Changing a nanobody against a putative pre-16S rRNA nuclease

The target is a putative pre-16S rRNA nuclease from Bacteroidota.

Target sequence: MGRILAIDYGLKRCGIAVTDVLGMIPGGLCTVATYTLEKFLSDYIAKEPIDLILVGYPRQMNGQESESMAKIRPFVEKLKKKYPDIPVEYEDERFTSVLAQRSIIEAGIPKMKRRNKGLVDEVSAVIILQSYLERKDYRSSF

Starting nanobody, numbered sequentially along the chain: QVQLQESGGGLVQAGGSLRLSCAASGNIIGFFSMGWYRQAPGKEREFVAAILIGGSTYYADSVKGRFTISRDNAKNTVYLQMNSLKPEDTAVYYCASPGSDYWGQGTQVTVSS

Folding the sequences together gives this model.
């Protein structure tokens, strides 16, 4: 059994989330500068069992691909080559930032901490991961 | 790193209730999503319930309608209210949070028939 890791890929910063080792409970891990992301992943994957990597698929609200995909696509292709035994999948994140802001407020996090962009990025990664888990588990239960 | 301490287990007769608590300390981000697993002797650890970021909850089918997970952010505590307990619910219950390989020591729940 291994963790599922989710990345909210941004041009300057990336939010990272992981599940527990049994793959059911998502949580925030950290936010890293984008230029350090490959080093961070190399170190983390060496220490932790990863079964799946999710990368946010940023689309515009009309369903078209965003300009950031020009950077995300080469990054994902590098991951697949470096870690051929770890599946890498995209996850739709059109509403993730709005949901992250709402979730931070509903969790009762103080207003001053809510303005931390690293926190928003990290929570966005959690929502990517949570969306995947809900899609794979709940819809098939009924 | 999040440290977890379970409490509230015990011996109860079938049909009874127990409330488990999991006190968490450490990184506030790790508290957003928390849950419960359980393990009976000779069986694999199985998922019970989770409370997600934003407050939504989900449950294993075997406990739906009987168990309720809730959270008190001011106390950094997650609760599992277990009603209508059955002998099949007998297990060690573990609180879990992402980012930790260590679960807690667990709390024994024993449901007598």
């Amino acid at each position: 059994m291994g963790r599922i890791l989710a990345i909210d890929y941004g041009l300057k910063r990336c939010g990272i989330a992981v599940t527990d080792v049994l793959g059911m409970i998502p949580g925030g891990l950290c936010t890293v500068a984008t230029y350090t992301l490959e080093k961070f992943l190399s170190d983390y994957i060496a220490k932790e069992p990863i079964d799946l990597i999710l990368v946010g698929y940023p689309r515009q609200m009309n369903g078209q691909e965003s300009e950031s995909m020009a950077k995300i696509r080469p990054f994902v292709e590098k991951l697949k080559k470096k870690y051929p035994d770890i599946p890498v999948e995209y996850e739709d994140e059109r509403f993730t930032s709005v949901l992250a802001q709402r979730s931070i407020i509903e969790a009762g996090i103080p207003k001053m901490k809510r303005r931390n962009k690293g926190l928003v990025d990290e929570v966005s990664a959690v929502i990517i991961l949570q969306s995947y888990l809900e899609r794979k588990d709940y819809r098939s239960s009924f | 790193q999040v440290q977890l301490q379970e409490s509230g287990g015990g011996l109860v007769q079938a049909g009874g209730s127990l409330r488990l608590s999991c006190a968490a300390s450490g990184n506030i981000i790790g508290f957003f999503s928390m849950g419960w697993y359980r393990q009976a002797p000779g069986k694999e650890r199985e998922f019970v319930a989770a409370i997600l970021i934003g407050g939504s909850t989900y449950y294993a089918d075997s406990v739906k309608g009987r168990f309720t997970i809730s959270r008190d952010n001011a106390k950094n505590t997650v609760y599992l209210q277990m009603n209508s307990l059955k002998p099949e619910d007998t297990a060690v219950y573990y609180c879990a949070s992402p980012g930790s390989d260590y679960w807690g020591q667990g709390t024994q729940v024993t449901v007598s028939s």

All structures and binding effects described here were computed, and none was measured.

Here's the takeaway for L52S, the first trial: predicted binding deteriorated sharply. In CDR2, Leu52 had rested against the target's Pro26 and its helical residues Gln130 and Glu134. With serine, the nanobody could not be placed reliably, so there were no new contacts to compare. A small polar side chain probably could not fill the space between strand and helix. The starting design remained the template.

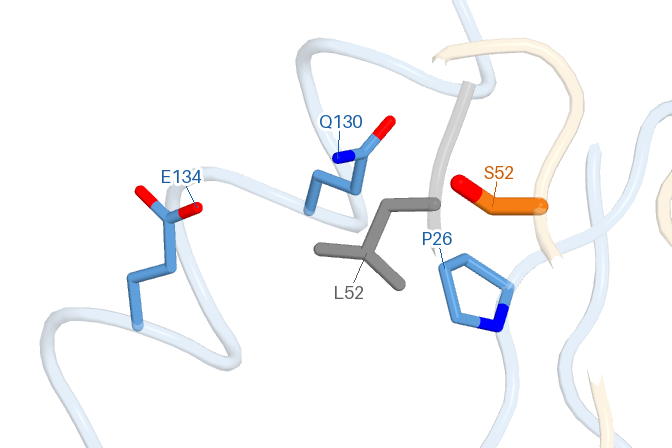
L52S beside target Pro26, Gln130 and Glu134, with the old side chain gray, the new one orange and target residues blue. In every panel, a dashed line is a polar contact in that particular model; the text follows the consensus of the predictions, so the two can differ.

A96D on the binder sent predicted binding down relative to the template. Ala96, at the base of CDR3, had only grazed the target's Ile25, and aspartate found no lasting partner. The nanobody moved, adding contacts with Ile25 and Ile127, but its Tyr37 and Tyr58 lost interactions with target Met24. A charge was likely unwelcome beside this greasy loop, and the change was dropped.

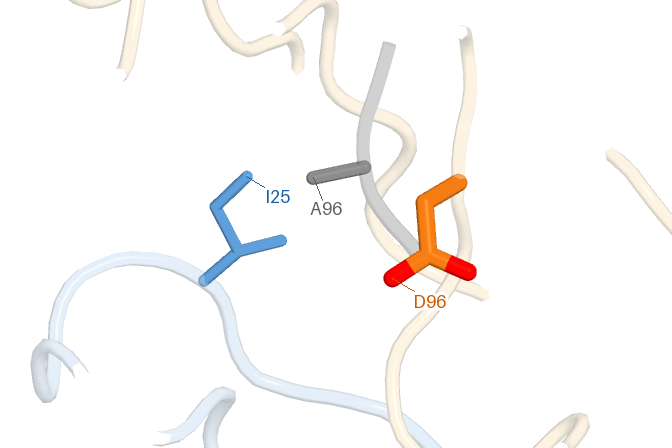
A96D near target Ile25.

I53T+D101Y came out much weaker than the template in the prediction. Ile53 in CDR2 had leaned on the target's helical Ser103, Val123 and Val126, while Asp101 in CDR3 had just brushed target Arg3. The pair gave no trustworthy binding geometry and was discarded. Less hydrophobic bulk against the valines, or the loss of an acid near arginine, could have been responsible, but neither change was tested alone.

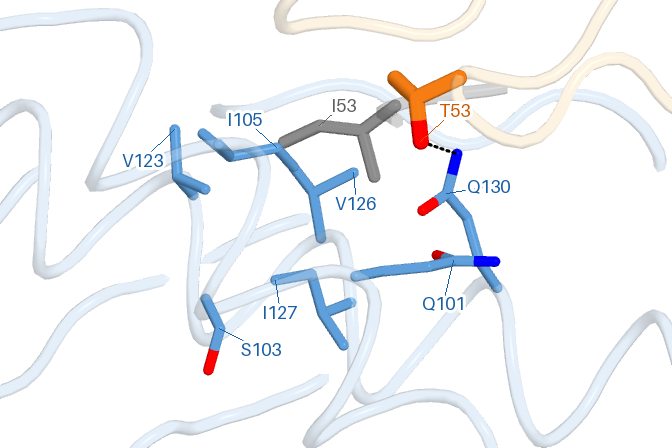
I53T among target Ser103, Val123, Val126, Ile127 and Gln130.

For S100R, the takeaway was that predicted binding improved. Ser100 in CDR3 had held no consistent contact. Arginine formed a salt bridge with the target's Glu122, lay against Leu29 and hydrogen-bonded to the backbone of Gly28 and Leu29. Its length and positive charge plausibly let it engage both the strand and the acidic helix residue. The nanobody resettled, with its Phe31 reaching target Ile109 and its Tyr37 slipping off Leu22 and Met24. This became the template.

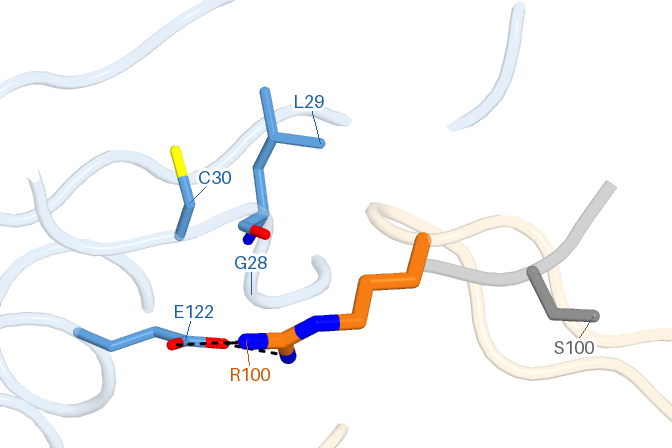
S100R with target Gly28, Leu29, Cys30 and Glu122, the old binder overlaid on the new pose.

R100W on the binder brought predicted binding far down. Tryptophan kept a hydrogen bond to the backbone of target Gly28 but gave up the Glu122 salt bridge and the Leu29 interactions. The binder's Phe31 also left target Val123. Since arginine beat both serine and tryptophan, charge and flexible reach seemed to matter more than size. Arg100 stayed.

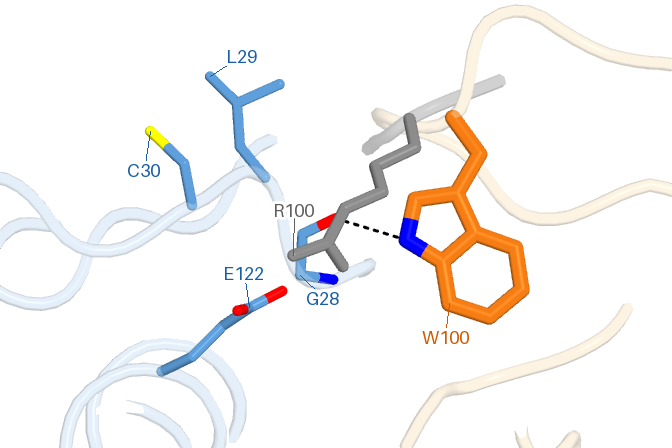
R100W beside target Gly28, Leu29, Cys30 and Glu122.

S33P+Y58R versus the template was predicted to be stronger. In CDR1, Ser33 had touched the target's Pro26 and hydrogen-bonded to its backbone. Proline gave up that bond but fitted against both Pro26 and Val126. In CDR2, Tyr58 had by now only skimmed target Glu134, whereas arginine hydrogen-bonded to the Met24 backbone, lay along Leu133 and formed a salt bridge with Asp137.

The binder's Phe32, Tyr37 and Leu52 also gained contacts, although Arg100 lost its backbone-to-backbone bond with target Gly28. A nonpolar ring by valine and a positive charge by an acidic helix both made chemical sense, but the credit could not be divided. Both changes were carried forward.

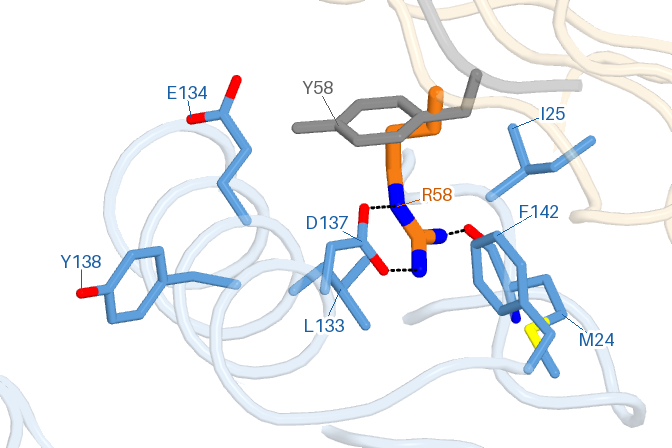
Y58R with target Met24, Leu133, Glu134 and Asp137.

The takeaway for L52I+P98L was a large deterioration in predicted binding. Isoleucine at 52 kept leucine's contacts with the target's Pro26 and Gln130 but lost Glu134. Leucine at 98 in CDR3 kept proline's contact with Ile25 but lost Asp20. The binder's Arg58 gained a salt bridge to Glu134 while losing its bond to the Met24 backbone, and Ser56 lost its hydrogen bond to Glu134. Both replacements were hydrophobic, so shape was the likelier problem, though either could have been at fault. Neither was kept.

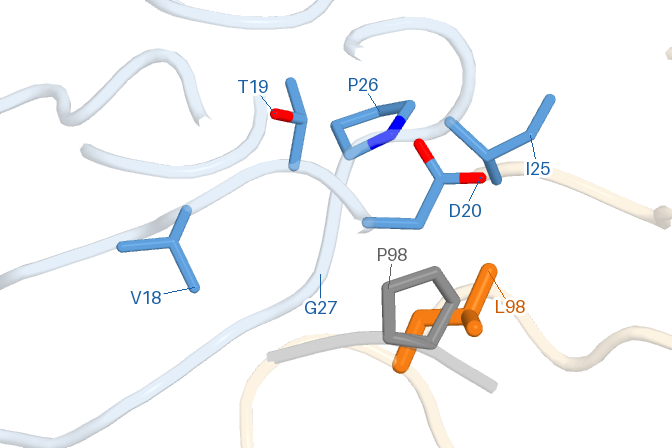
P98L against target Val18, Thr19, Asp20, Ile25, Pro26 and Gly27.

S56R on the binder left predicted binding about flat. Ser56 in CDR2 had hydrogen-bonded to the target's Glu134, and arginine replaced that with side-chain contact and a salt bridge to the same residue. Trading one polar interaction for another apparently added little, so the template kept serine.

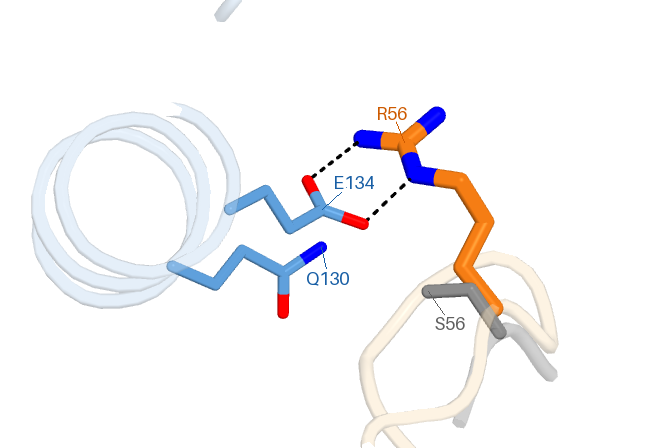
S56R near target Gln130 and Glu134.

Against the template, P98G was modelled as stronger. Pro98 had pressed against the target's Asp20 and Ile25, while glycine only lightly touched Val18 to Asp20 and Ile25 to Gly27. Next door, the binder's Gly99 gained a backbone-to-backbone hydrogen bond with Val18. Removing the ring probably gave CDR3 the room and flexibility to meet that strand. The gain came despite Phe32 losing target Gly28 and Glu122, and Ala50 losing Ile25. Gly98 joined the template.

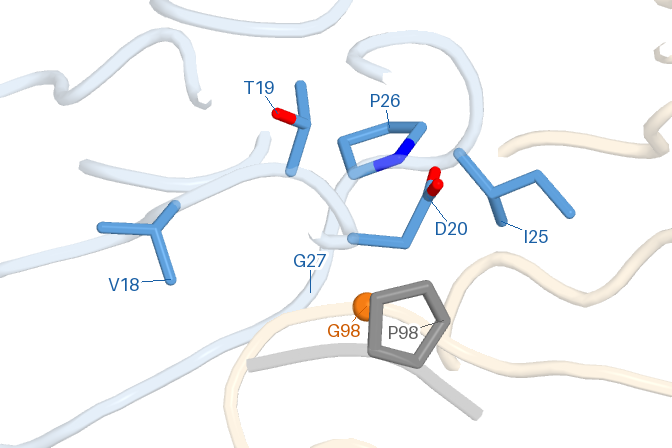
P98G with target Val18, Thr19, Asp20, Ile25, Pro26 and Gly27.

Here's the takeaway for G54L: predicted binding held roughly steady. Gly54 in CDR2 had no regular partner, and leucine reached the target's Ser103. A hydrophobic side chain meeting a small polar one presumably buried too little to matter, and the change was not adopted.

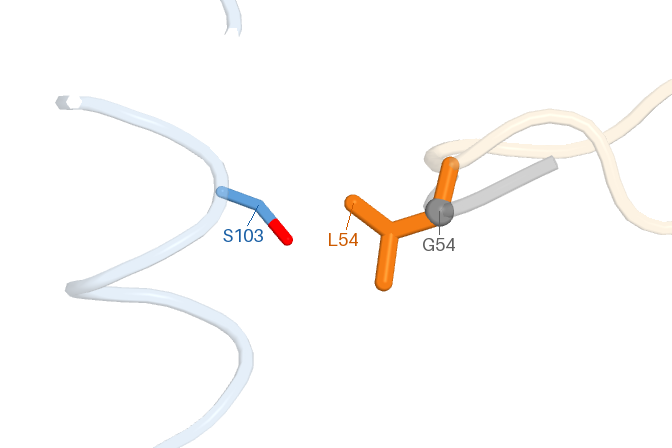
G54L beside target Ser103.

S56R, tried on the binder now carrying Gly98, left predicted binding essentially level. Arginine again swapped serine's hydrogen bond for contact and a salt bridge with the target's Glu134. Seeing this in both backgrounds suggested that a new salt bridge need not help where a polar partner is already in place. Ser56 stayed.

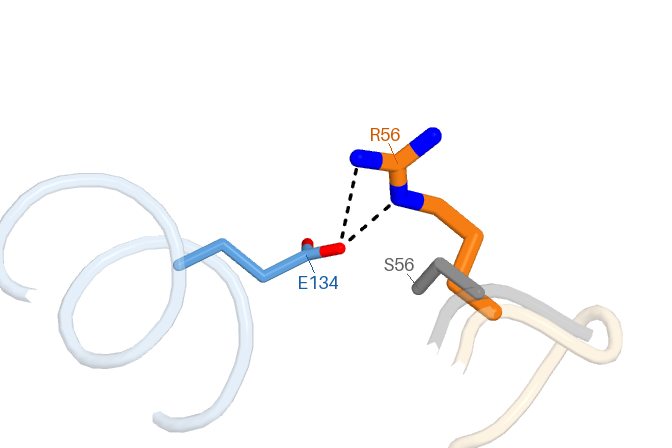
S56R next to target Glu134.

G35D versus the template was far weaker in the prediction. Gly35, at the end of CDR1, had grazed the target's Ile25, and aspartate did no more. The nanobody changed position, and although Phe32 and Ala50 regained contacts, its framework Tyr37 lost the hydrogen bond to target Asp20 along with its contacts to Asp20 and Leu22. As with A96D, an acid near Ile25 seemed to unsettle the binder's hold on that loop. It was rejected.

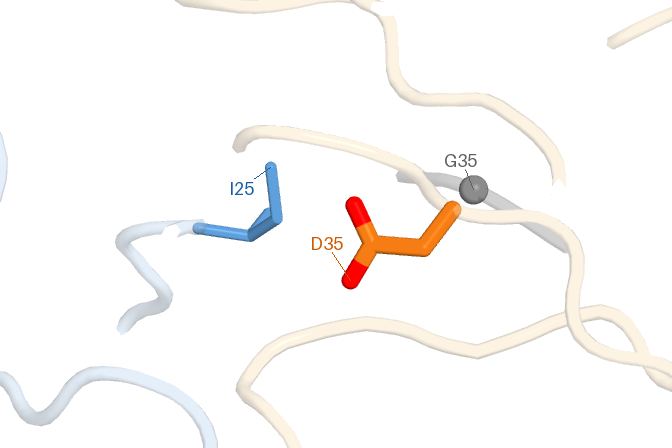
G35D near target Ile25, the old binder overlaid on the new pose.

The takeaway for G55D was that predicted binding hardly moved. Neither glycine nor aspartate at this CDR2 position kept contact with the target, which probably explains why the charge was tolerated. Elsewhere, the binder's Gly98 gained a backbone hydrogen bond with target Ile25, without evident benefit. The template was unchanged.

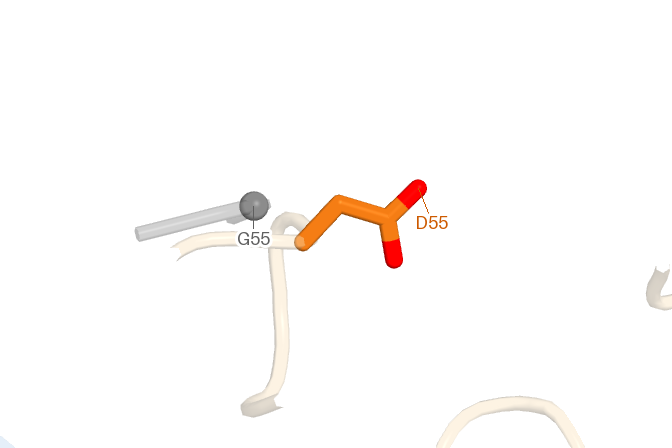
G55D, with no target residue close enough to be drawn.

G98T on the binder took predicted binding down. Where glycine had touched only lightly, threonine sat against the target's Asp20 and Ile25 and hydrogen-bonded to the backbone of Ile25 and Pro26. However, the binder's Gly99 lost its bond to Val18, and Tyr37 lost Met24. Glycine had now outperformed both proline and threonine, suggesting that a side chain here cost its neighbours more than it contributed. Gly98 was retained.

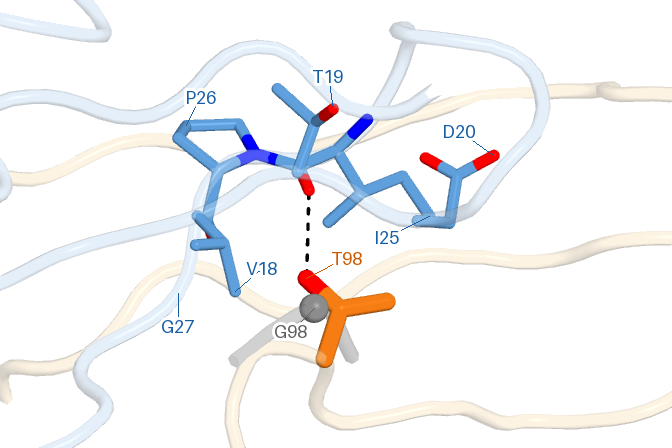
G98T among target Val18, Thr19, Asp20, Ile25, Pro26 and Gly27.

F31L and the template were predicted to be about equivalent. Phe31 in CDR1 had covered the target's Ile104, Ala107, Ile109 and Val123, and leucine kept all but Ile109. This patch appeared to accept a sizeable hydrophobic residue whether or not it was aromatic. Phenylalanine stayed.

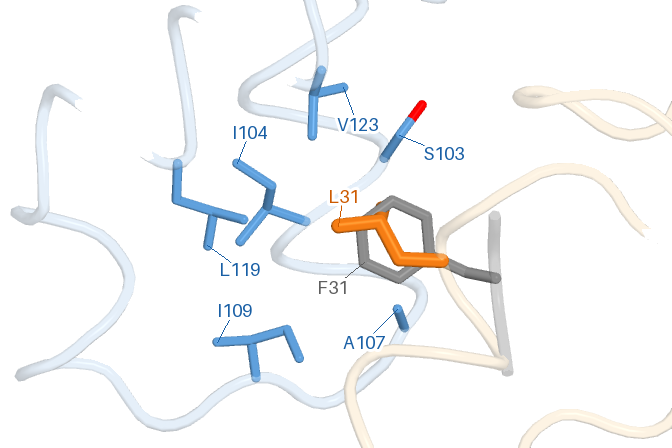
F31L against target Ile104, Ala107, Ile109 and Val123.

The best design overall carried S33P+Y58R+P98G+S100R. It was predicted to bind far better than the starting nanobody, with a confidently modelled interface.

Final sequence: QVQLQESGGGLVQAGGSLRLSCAASGNIIGFFPMGWYRQAPGKEREFVAAILIGGSTRYADSVKGRFTISRDNAKNTVYLQMNSLKPEDTAVYYCASGGRDYWGQGTQVTVSS

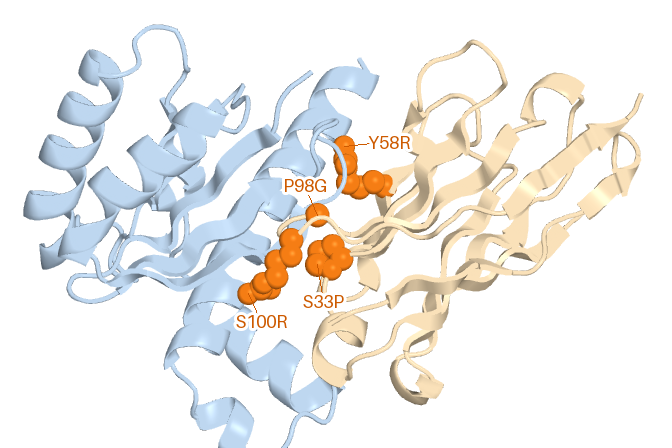
The whole final complex, with the target pale blue, the binder pale orange and side chains that differ from the start as orange spheres.

For this target, the predictions favored a hydrophobic center with well-placed charges around it. The binder's Phe31, Phe32, Pro33 and Ile53 covered the nonpolar surface running from target Ile104 to Ile127, with leucine about as good at 31. Leu52 sat between target Pro26 and the helix bearing Gln130 and Glu134. Framework Tyr37, Arg45 and Phe47 held the target loop from Asp20 to Ile25.

Among polar contacts, the predictions favored Arg100 facing target Glu122 and, as part of a pair with Pro33, Arg58 facing Asp137. The binder's Asp101 paired with target Arg3, and serine at 56 was enough for Glu134. Glycine was preferred at 98, apparently letting Gly99 bond to the target's Val18 backbone.

They disfavored aspartate at binder positions 35 and 96 beside target Ile25, serine at 52, tryptophan at 100, a side chain at 98, and the pairs I53T+D101Y and L52I+P98L. The changes tried at 54, 55 and 56 made little predicted difference.